Biochemist: The target is the epsilon subunit of F0F1 ATP synthase from an Omnitrophica bacterium: MEPFYELKVLTPKGAVYAGQVIHALVPAEDGFIGVLANHAPYVSSSSGGRFEVRERNDHLIKFRAGAGFFEVANNQATFFTQTWEPL

The starting binder is a nanobody: QVQLQESGGGLVQAGGSLRLSCAASGRTSSIKVMGWFRQAPGKEREFVATIIGPLGATYYTDSVKGRFTISRDNAKNTVYLQMNSLKPDDTAVYYCAARKRLSGPYIDPDKYDYWGQGTQVTVSS

Here is the predicted structure of the unmutated complex.
């Protein structure tokens, strides 16, 4: 079974995504980072941009994210952002 | 430069509480992350807790979750570590640490720019 983690995306209006994912492409401070399960405890600011998730069923979903803040530890990740749009 | 000064350490019986303080002075506006590490005799310095960024997100090592609380007072440039339900295994020198960069791994002591001299916490059984 492929390892996974929990991802949530929160805006001021509430949660806009929650799911079990195997990979996320995150627009971090110094560029895009790929986040797999069991990632070391990490935080980053974000200017926004493309945000992609690959869910446990191998479904790839793409979004445009606003500026925000990303955190991951212990297979729990949260992205706080101003806007979140499906692509 | 930034200077960090810890206080509040001491001797306490198991089950007791202590509150550590870390006052930052100097060019404190450059600090984005503050936290606590500890080092027991014969062991490596290990992450305890951190408070990050303007939102004040907090993170803890697993062995202290539910017992320790990190907080800060931005007006005083001070962070606190409230330590409850202390165990003999919590015995260590506790170090305050700070860094200028917000983003990055937060449990790695090599990613911190400034360190205090440490305060001893001893928990007797």
């Amino acid at each position: 079974m492929e390892p996974f983690y929990e991802l949530k995306v929160l805006t001021p209006k509430g949660a806009v995504y929650a799911g079990q994912v195997i990979h996320a492409l995150v627009p971090a401070e110094d560029g895009f980072i790929g986040v797999l399960a069991n990632h070391a405890p990490y935080v980053s600011s974000s200017s926004g941009g493309r945000f992609e998730v690959r869910e446990r069923n191998d479904h790839l979903i793409k979004f445009r994210a606003g500026a925000g803040f990303f955190e991951v530890a212990n297979n729990q990740a949260t992205f706080f952002t101003q806007t979140w749009e499906p692509l | 430069q930034v200077q960090l000064q810890e206080s509040g350490g001491g001797l306490v019986q198991a089950g007791g509480s202590l509150r550590l303080s870390c006052a930052a002075s100097g060019r404190t506006s450059s600090i984005k992350v503050m936290g606590w590490f500890r080092q027991a005799p014969g062991k490596e310095r290990e992450f305890v807790a951190t408070i990050i960024g303007p939102l004040g997100a907090t993170y803890y090592t697993d062995s202290v979750k539910g017992r320790f609380t990190i907080s800060r007072d931005n007006a005083k440039n001070t962070v606190y570590l409230q330590m409850n339900s202390l165990k003999p295994d919590d015995t260590a020198v506790y170090y305050c640490a700070a860094r200028k960069r917000l983003s990055g791994p937060y449990i790695d002591p090599d990613k911190y720019d400034y360190w205090g001299q440490g305060t001893q916490v001893t928990v007797s059984s």

How does it sit?

Structural biologist: Numbering sequentially along each chain, its CDR3 runs beside the target's P41 to S45 stretch and reaches the acidic loop at E29 and D30. CDR2 lies against the target's V43 and E71. All structures and outcomes here are computed, so experiments might disagree. Each round is compared with the reference, the best design so far.

Biochemist: Suppose the binder acquires A57->Y in CDR2 and R101->H in CDR3. A57 has no stable contact, while R101 forms salt bridges with the target's E29 and D30. Which way does binding move?

Structural biologist: Downward, the prediction says, and the binding mode becomes uncertain. Histidine is shorter and mostly neutral, so it may lose those bridges, though the tyrosine could also be responsible.

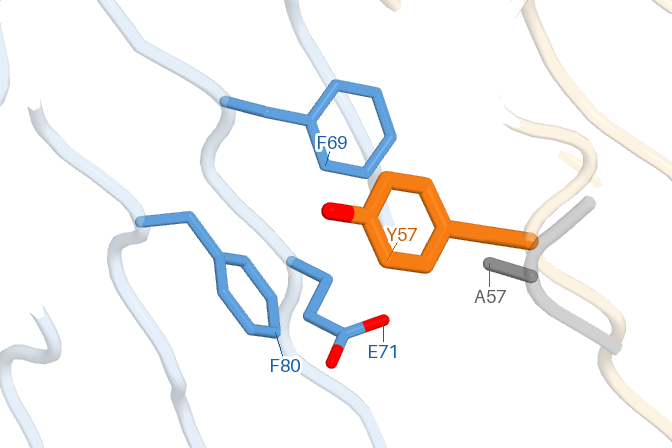
A57->Y near the target's F69, E71 and F80, with the old side chain gray, the new one orange and target residues blue. Dashes in these pictures mark polar contacts in a single prediction; the discussion ignores those that don't recur across predictions.

Biochemist: In CDR3, R99 grazes the target's V43, S103 hydrogen-bonds to E29, S44 and the S45 backbone, and G104 pairs backbones with V43. What do R99->Q, S103->Y and G104->Y do to affinity?

Structural biologist: They reduce predicted affinity and leave no reliable placement. Aromatic rings plausibly crowd a spot where small residues let the chains meet.

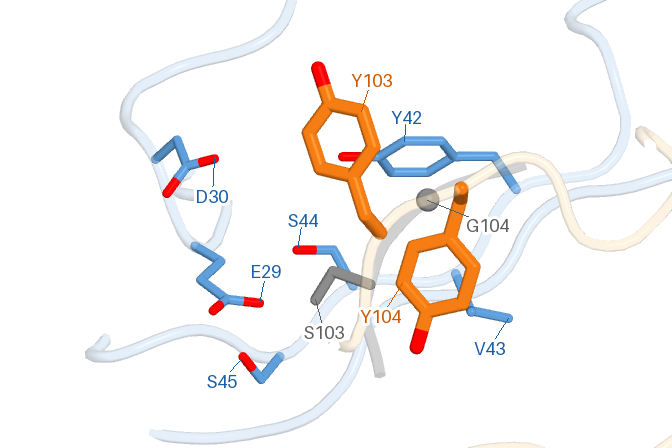
S103->Y and G104->Y, laid onto the reference pose, near the target's E29 and Y42 to S45.

Biochemist: True or false: L102->R, S103->G and I107->V in CDR3 change binding very little. L102 rests on the target's F69, I107 on P41, and S103 makes those hydrogen bonds.

Structural biologist: False; modelled binding deteriorates, and the pose is unclear. Losing the serine hydroxyl or putting a charge against F69 could each be costly.

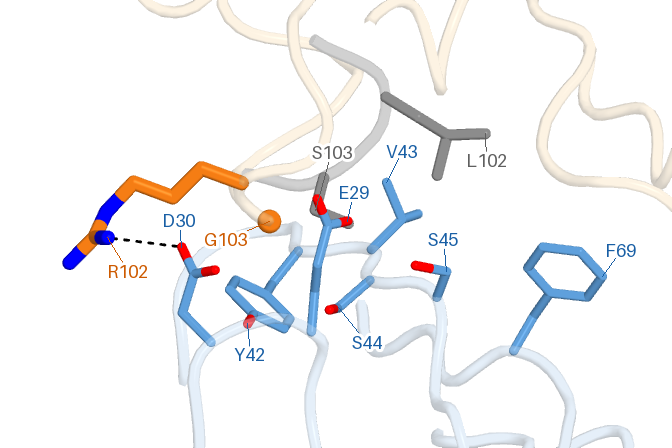
L102->R and S103->G near the target's E29, S44, S45 and F69.

Biochemist: I52 in CDR2 touches the target's V43, and P105 in CDR3 touches Y42. Should I expect I52->V with P105->L to leave binding intact, or change it?

Structural biologist: Change it for the better, by prediction, so this becomes the reference. V52 meets F69, and L105 covers A40 as well as Y42. The binder's S103 gains a backbone hydrogen bond to E29, while R101 loses its bridge there. Leucine's reach and freer backbone may help, but the swaps aren't tested separately.

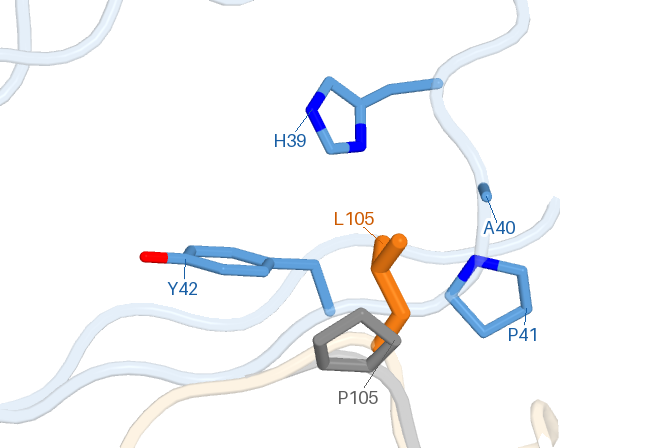
P105->L beside the target's H39 to Y42.

Biochemist: V52 now touches F69, the binder's Y59 in CDR2 lies on V43 and hydrogen-bonds to E71, and R101 bridges to D30. With V52->I, Y59->W and R101->K, where does binding go?

Structural biologist: Sharply downward in the prediction, with no dependable pose. Isoleucine was tolerated at the start, so I suspect tryptophan's bulk or lysine's shorter reach.

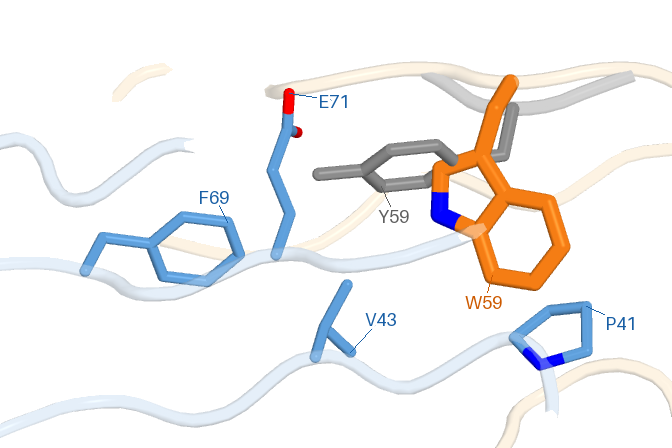
Y59->W, laid onto the reference pose, near the target's V43, F69 and E71.

Biochemist: What do S103->L and G104->S do, given their hydrogen bonds to the target's E29 and V43 to S45?

Structural biologist: Predicted affinity falls steeply, and the placement is unresolved. Leucine has no hydroxyl to offer, and even serine may be too large where glycine meets the strand.

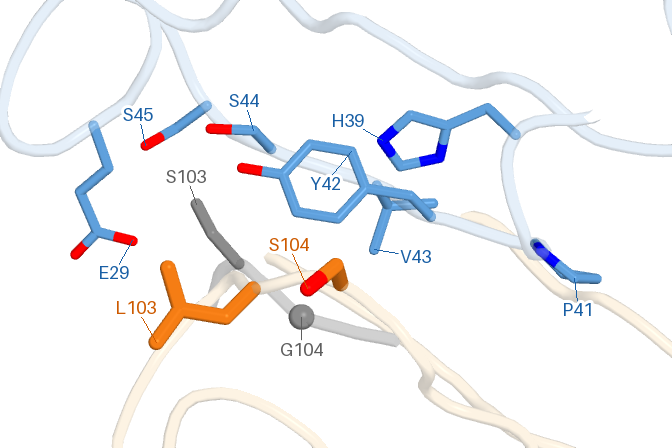
S103->L and G104->S, laid onto the reference pose, near the target's E29 and V43 to S45.

Biochemist: L105 covers the target's A40 and Y42. Its CDR3 neighbour Y106 lies across P41, Y42 and V43, pairing backbones with P41. True or false: L105->W with Y106->N matters little.

Structural biologist: False; computed binding is much worse, without a clear pose. Asparagine probably covers that nonpolar patch poorly, and tryptophan may not fit.

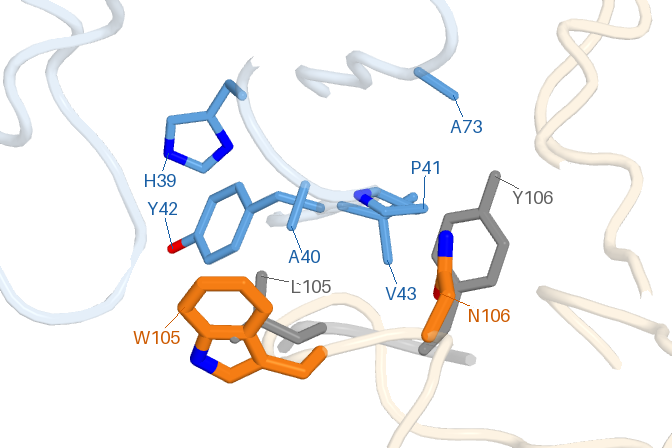
L105->W and Y106->N near the target's A40 to V43.

Biochemist: Take the same pair, plus CDR3's P109, which has no lasting contact. Do L105->P, Y106->P and P109->E leave binding intact?

Structural biologist: No, it is predicted to be far weaker, with an uncertain pose. Proline was acceptable at 105 originally, but at 106 it removes the backbone NH, which may break the pairing with P41.

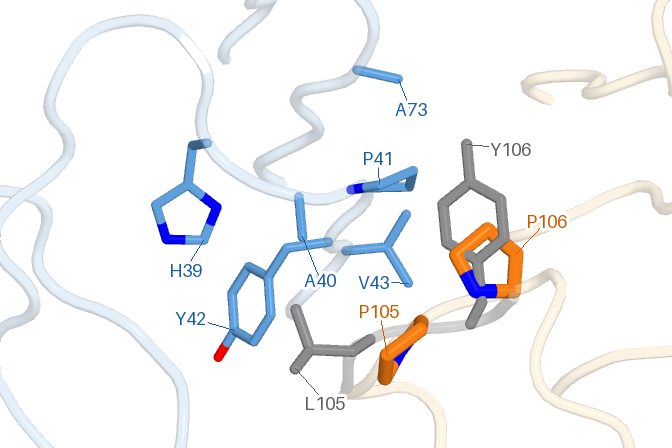
L105->P and Y106->P near the target's A40 to V43.

Biochemist: Suppose R101->S replaces the D30 partner and Y106->W replaces the ring over P41 to V43. Which direction?

Structural biologist: Far downward, the model suggests, and it cannot place the binder reliably. Serine cannot form a salt bridge, and the larger ring may add crowding.

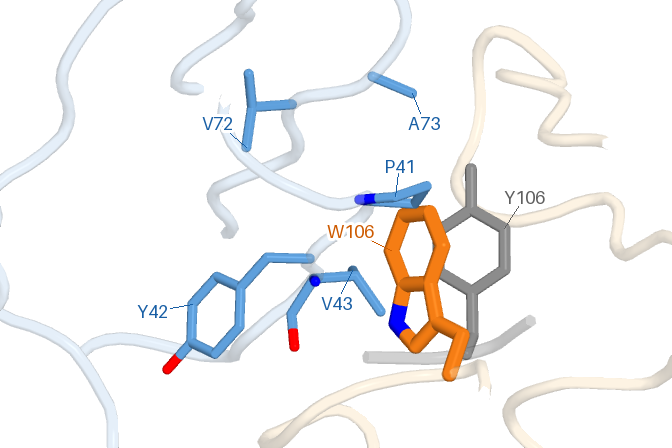
Y106->W near the target's P41 to V43 and A73.

Biochemist: What about R101->N, G104->V and Y106->L, at the residues holding the target's D30, V43 and P41?

Structural biologist: Expected affinity drops heavily, with no settled pose. Leucine at least stays hydrophobic; the lost charge and a branched residue at 104 are likelier causes.

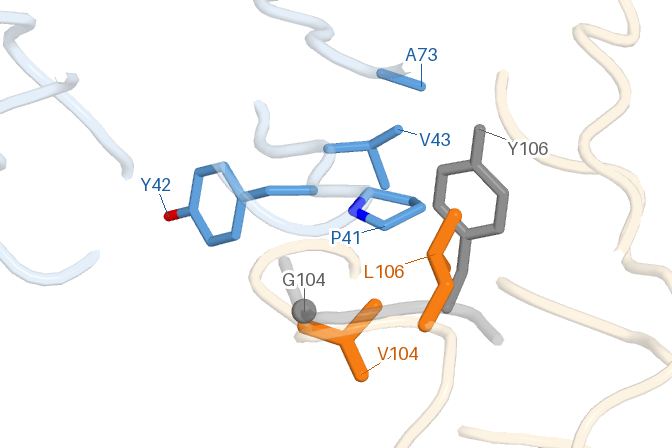
G104->V and Y106->L near the target's P41 to V43.

Biochemist: True or false: V52->T, R99->Y and Y106->G change little. The old residues touch F69, graze V43 and cover P41 to V43, respectively.

Structural biologist: False; predicted binding deteriorates badly, and the pose is doubtful. Glycine would leave that patch bare, though the other swaps may contribute.

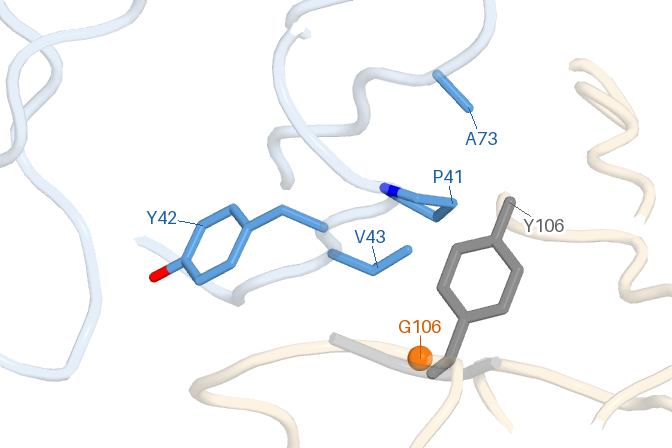
Y106->G near the target's P41 to V43.

Biochemist: Y59 bonds to the target's E71, R101 to D30, and L105 covers A40 and Y42. Should binding survive Y59->F, R101->K and L105->R?

Structural biologist: It changes greatly for the worse in the model, which finds no convincing placement. Lysine may substitute poorly for arginine, and a charge at 105 may not suit the nonpolar surface.

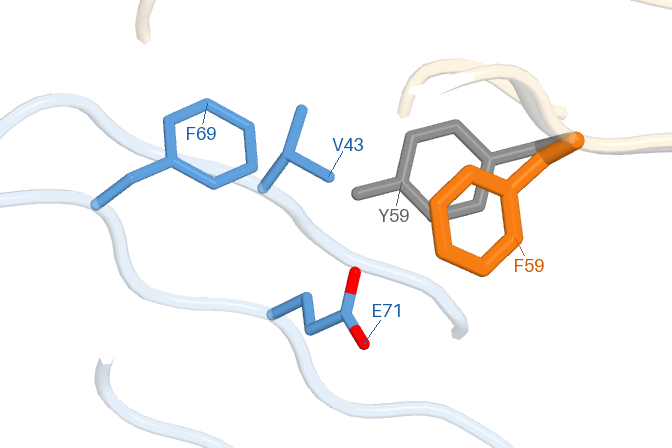
Y59->F, laid onto the reference pose, near the target's V43, F69 and E71.

Biochemist: L102 lies on the target's S44, S45 and F69, Y106 on P41 to V43, and I107 on P41. With L102->F, Y106->L and I107->D, where does binding move?

Structural biologist: Upward, by prediction, giving a new reference. F102 adds V43, perhaps because its ring fills the surface better. L106 keeps P41, V43 and the backbone pairing, so leucine alone probably doesn't explain its earlier failure. D107 only brushes A40 and P41. Elsewhere, R101 regains E29 and Y59 reaches A73, while V52 leaves F69 and S103 loses its backbone bond to E29.

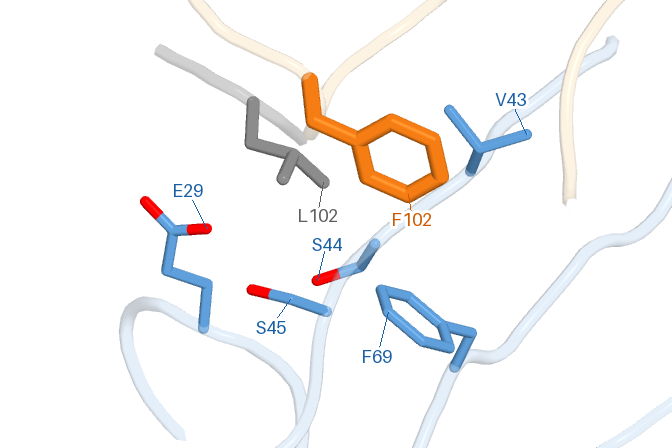
L102->F against the target's V43, S44, S45 and F69.

Biochemist: A57 now grazes the target's E71, while Y59 hydrogen-bonds to it and touches A73. What do A57->S and Y59->F do?

Structural biologist: They raise predicted affinity, and both carry forward. S57 takes over the hydrogen bond to E71, and F59 lies against V43, E71 and A73. Moving the hydroxyl may let the ring settle without leaving the glutamate unpartnered.

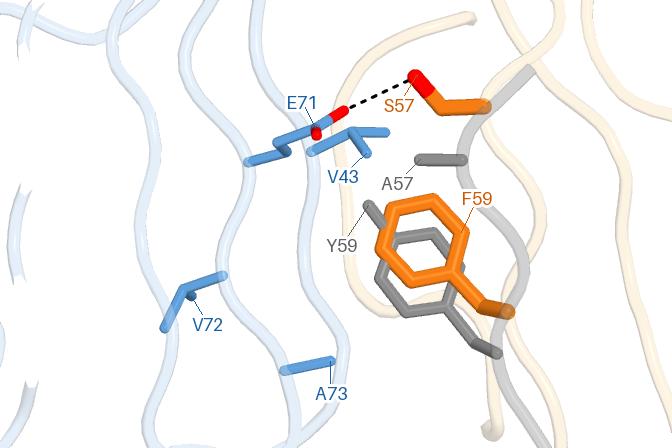
A57->S and Y59->F near the target's V43, E71 and A73.

Biochemist: R101 bridges to E29 and D30, S103 bonds to E29, S44 and S45, and L105 touches Y42. True or false: R101->K, S103->Y and L105->Y make little difference.

Structural biologist: False; modelled binding is far poorer, with no trustworthy pose. Lysine at 101 and tyrosine at 103 again accompany a loss, though neither is isolated.

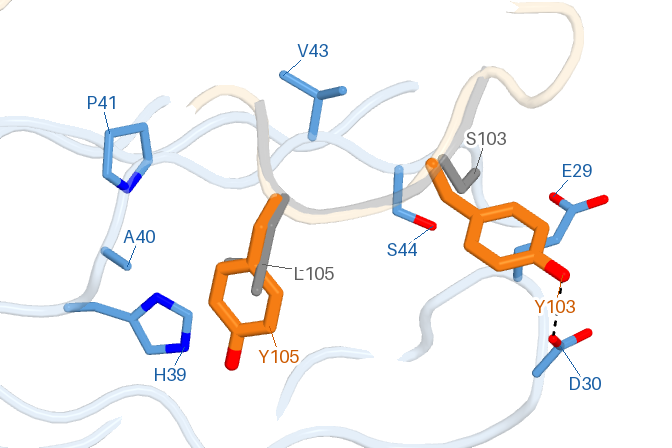
S103->Y and L105->Y near the target's E29, D30 and A40 to S44.

Biochemist: Do S57->A and S103->P leave binding intact? Those serines bond to the target's E71 and to E29, S44 and S45, respectively.

Structural biologist: Predicted binding weakens greatly, and the placement is uncertain. Both hydroxyls go, which probably leaves E71 unpartnered beside F59, and proline may distort CDR3.

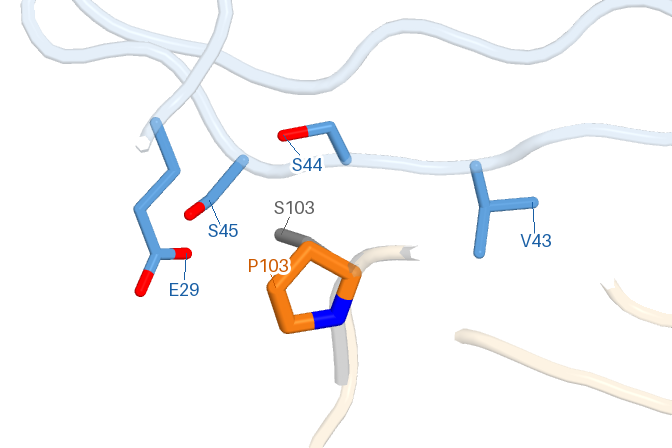
S103->P near the target's E29 and V43 to S45.

Biochemist: Take those serines again, plus F102, which covers V43 to S45 and F69. Which way with S57->D, F102->T and S103->Q?

Structural biologist: Downward, most likely, though the model retains a pose. D57 puts a negative charge beside E71, and T102 loses V43, as does the binder's F59. Q103 hydrogen-bonds to Y42 and, through its backbone, to E29, but the serine's bonds to S44 and S45 disappear. Repulsion and those losses apparently outweigh new contacts, including the binder's P54 against F69 and F80.

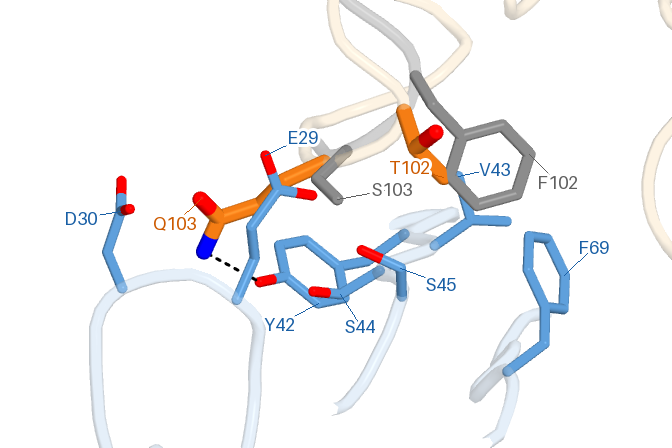
F102->T and S103->Q near the target's E29, Y42 to S45 and F69.

Biochemist: K32 in CDR1 and G53 in CDR2 have no stable contacts, and F59 touches V43, E71 and A73. What do K32->Q, G53->I and F59->Y do to affinity?

Structural biologist: They raise it in the prediction, making this the reference. Y59 hydrogen-bonds to E71 alongside S57 and keeps A73, while L106 gains Y42. The added hydroxyl may help. Q32 and I53 stay off the target, so contacts cannot explain any part they play.

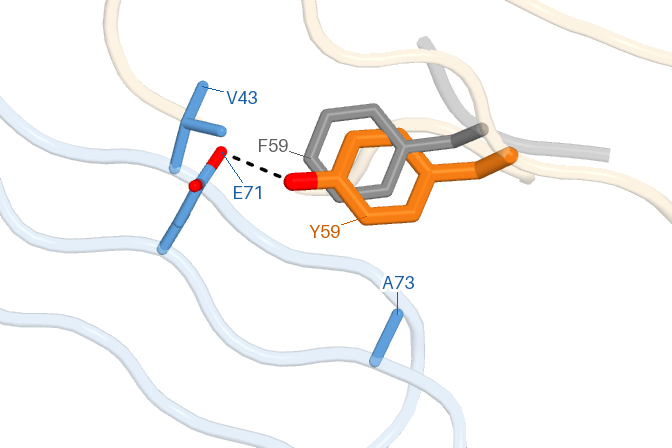
F59->Y near the target's V43, E71 and A73.

Biochemist: Which design is best overall?

Structural biologist: That one, with a confidently modelled interface and much better predicted binding than the start. It carries K32->Q, I52->V, G53->I, A57->S, L102->F, P105->L, Y106->L and I107->D: QVQLQESGGGLVQAGGSLRLSCAASGRTSSIQVMGWFRQAPGKEREFVATIVIPLGSTYYTDSVKGRFTISRDNAKNTVYLQMNSLKPDDTAVYYCAARKRFSGLLDDPDKYDYWGQGTQVTVSS

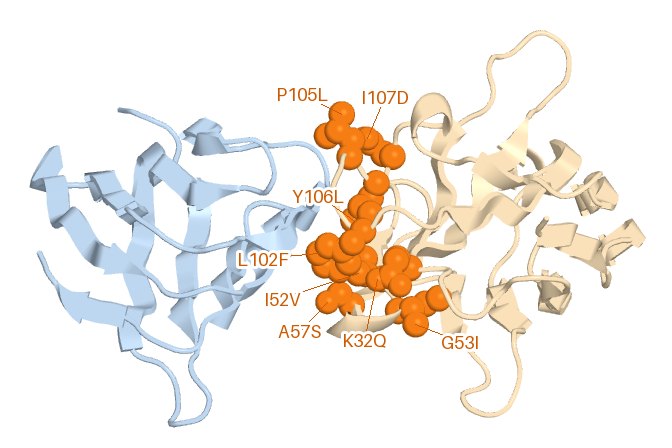
The final complex, with the target pale blue, the binder pale orange and side chains that differ from the start as orange spheres.

Biochemist: What does this target want from a binder?

Structural biologist: The predictions favor a CDR3 that pairs backbones with the target's P41 and V43, with glycine at 104 and serine at 103 bonding to E29 and the adjacent strand. They favor arginine at 101 for E29 and D30, phenylalanine at 102 against V43 to S45 and F69, and leucines at 105 and 106 over P41 to V43. In CDR2, hydroxyls at 57 and 59 suit E71, and L55 rests on F69.

They disfavor replacing R101, even with lysine, enlarging 103 or 104, putting proline or a small residue at 106, and placing an acid beside E71. Since the swaps always come in groups, each individual preference remains an inference.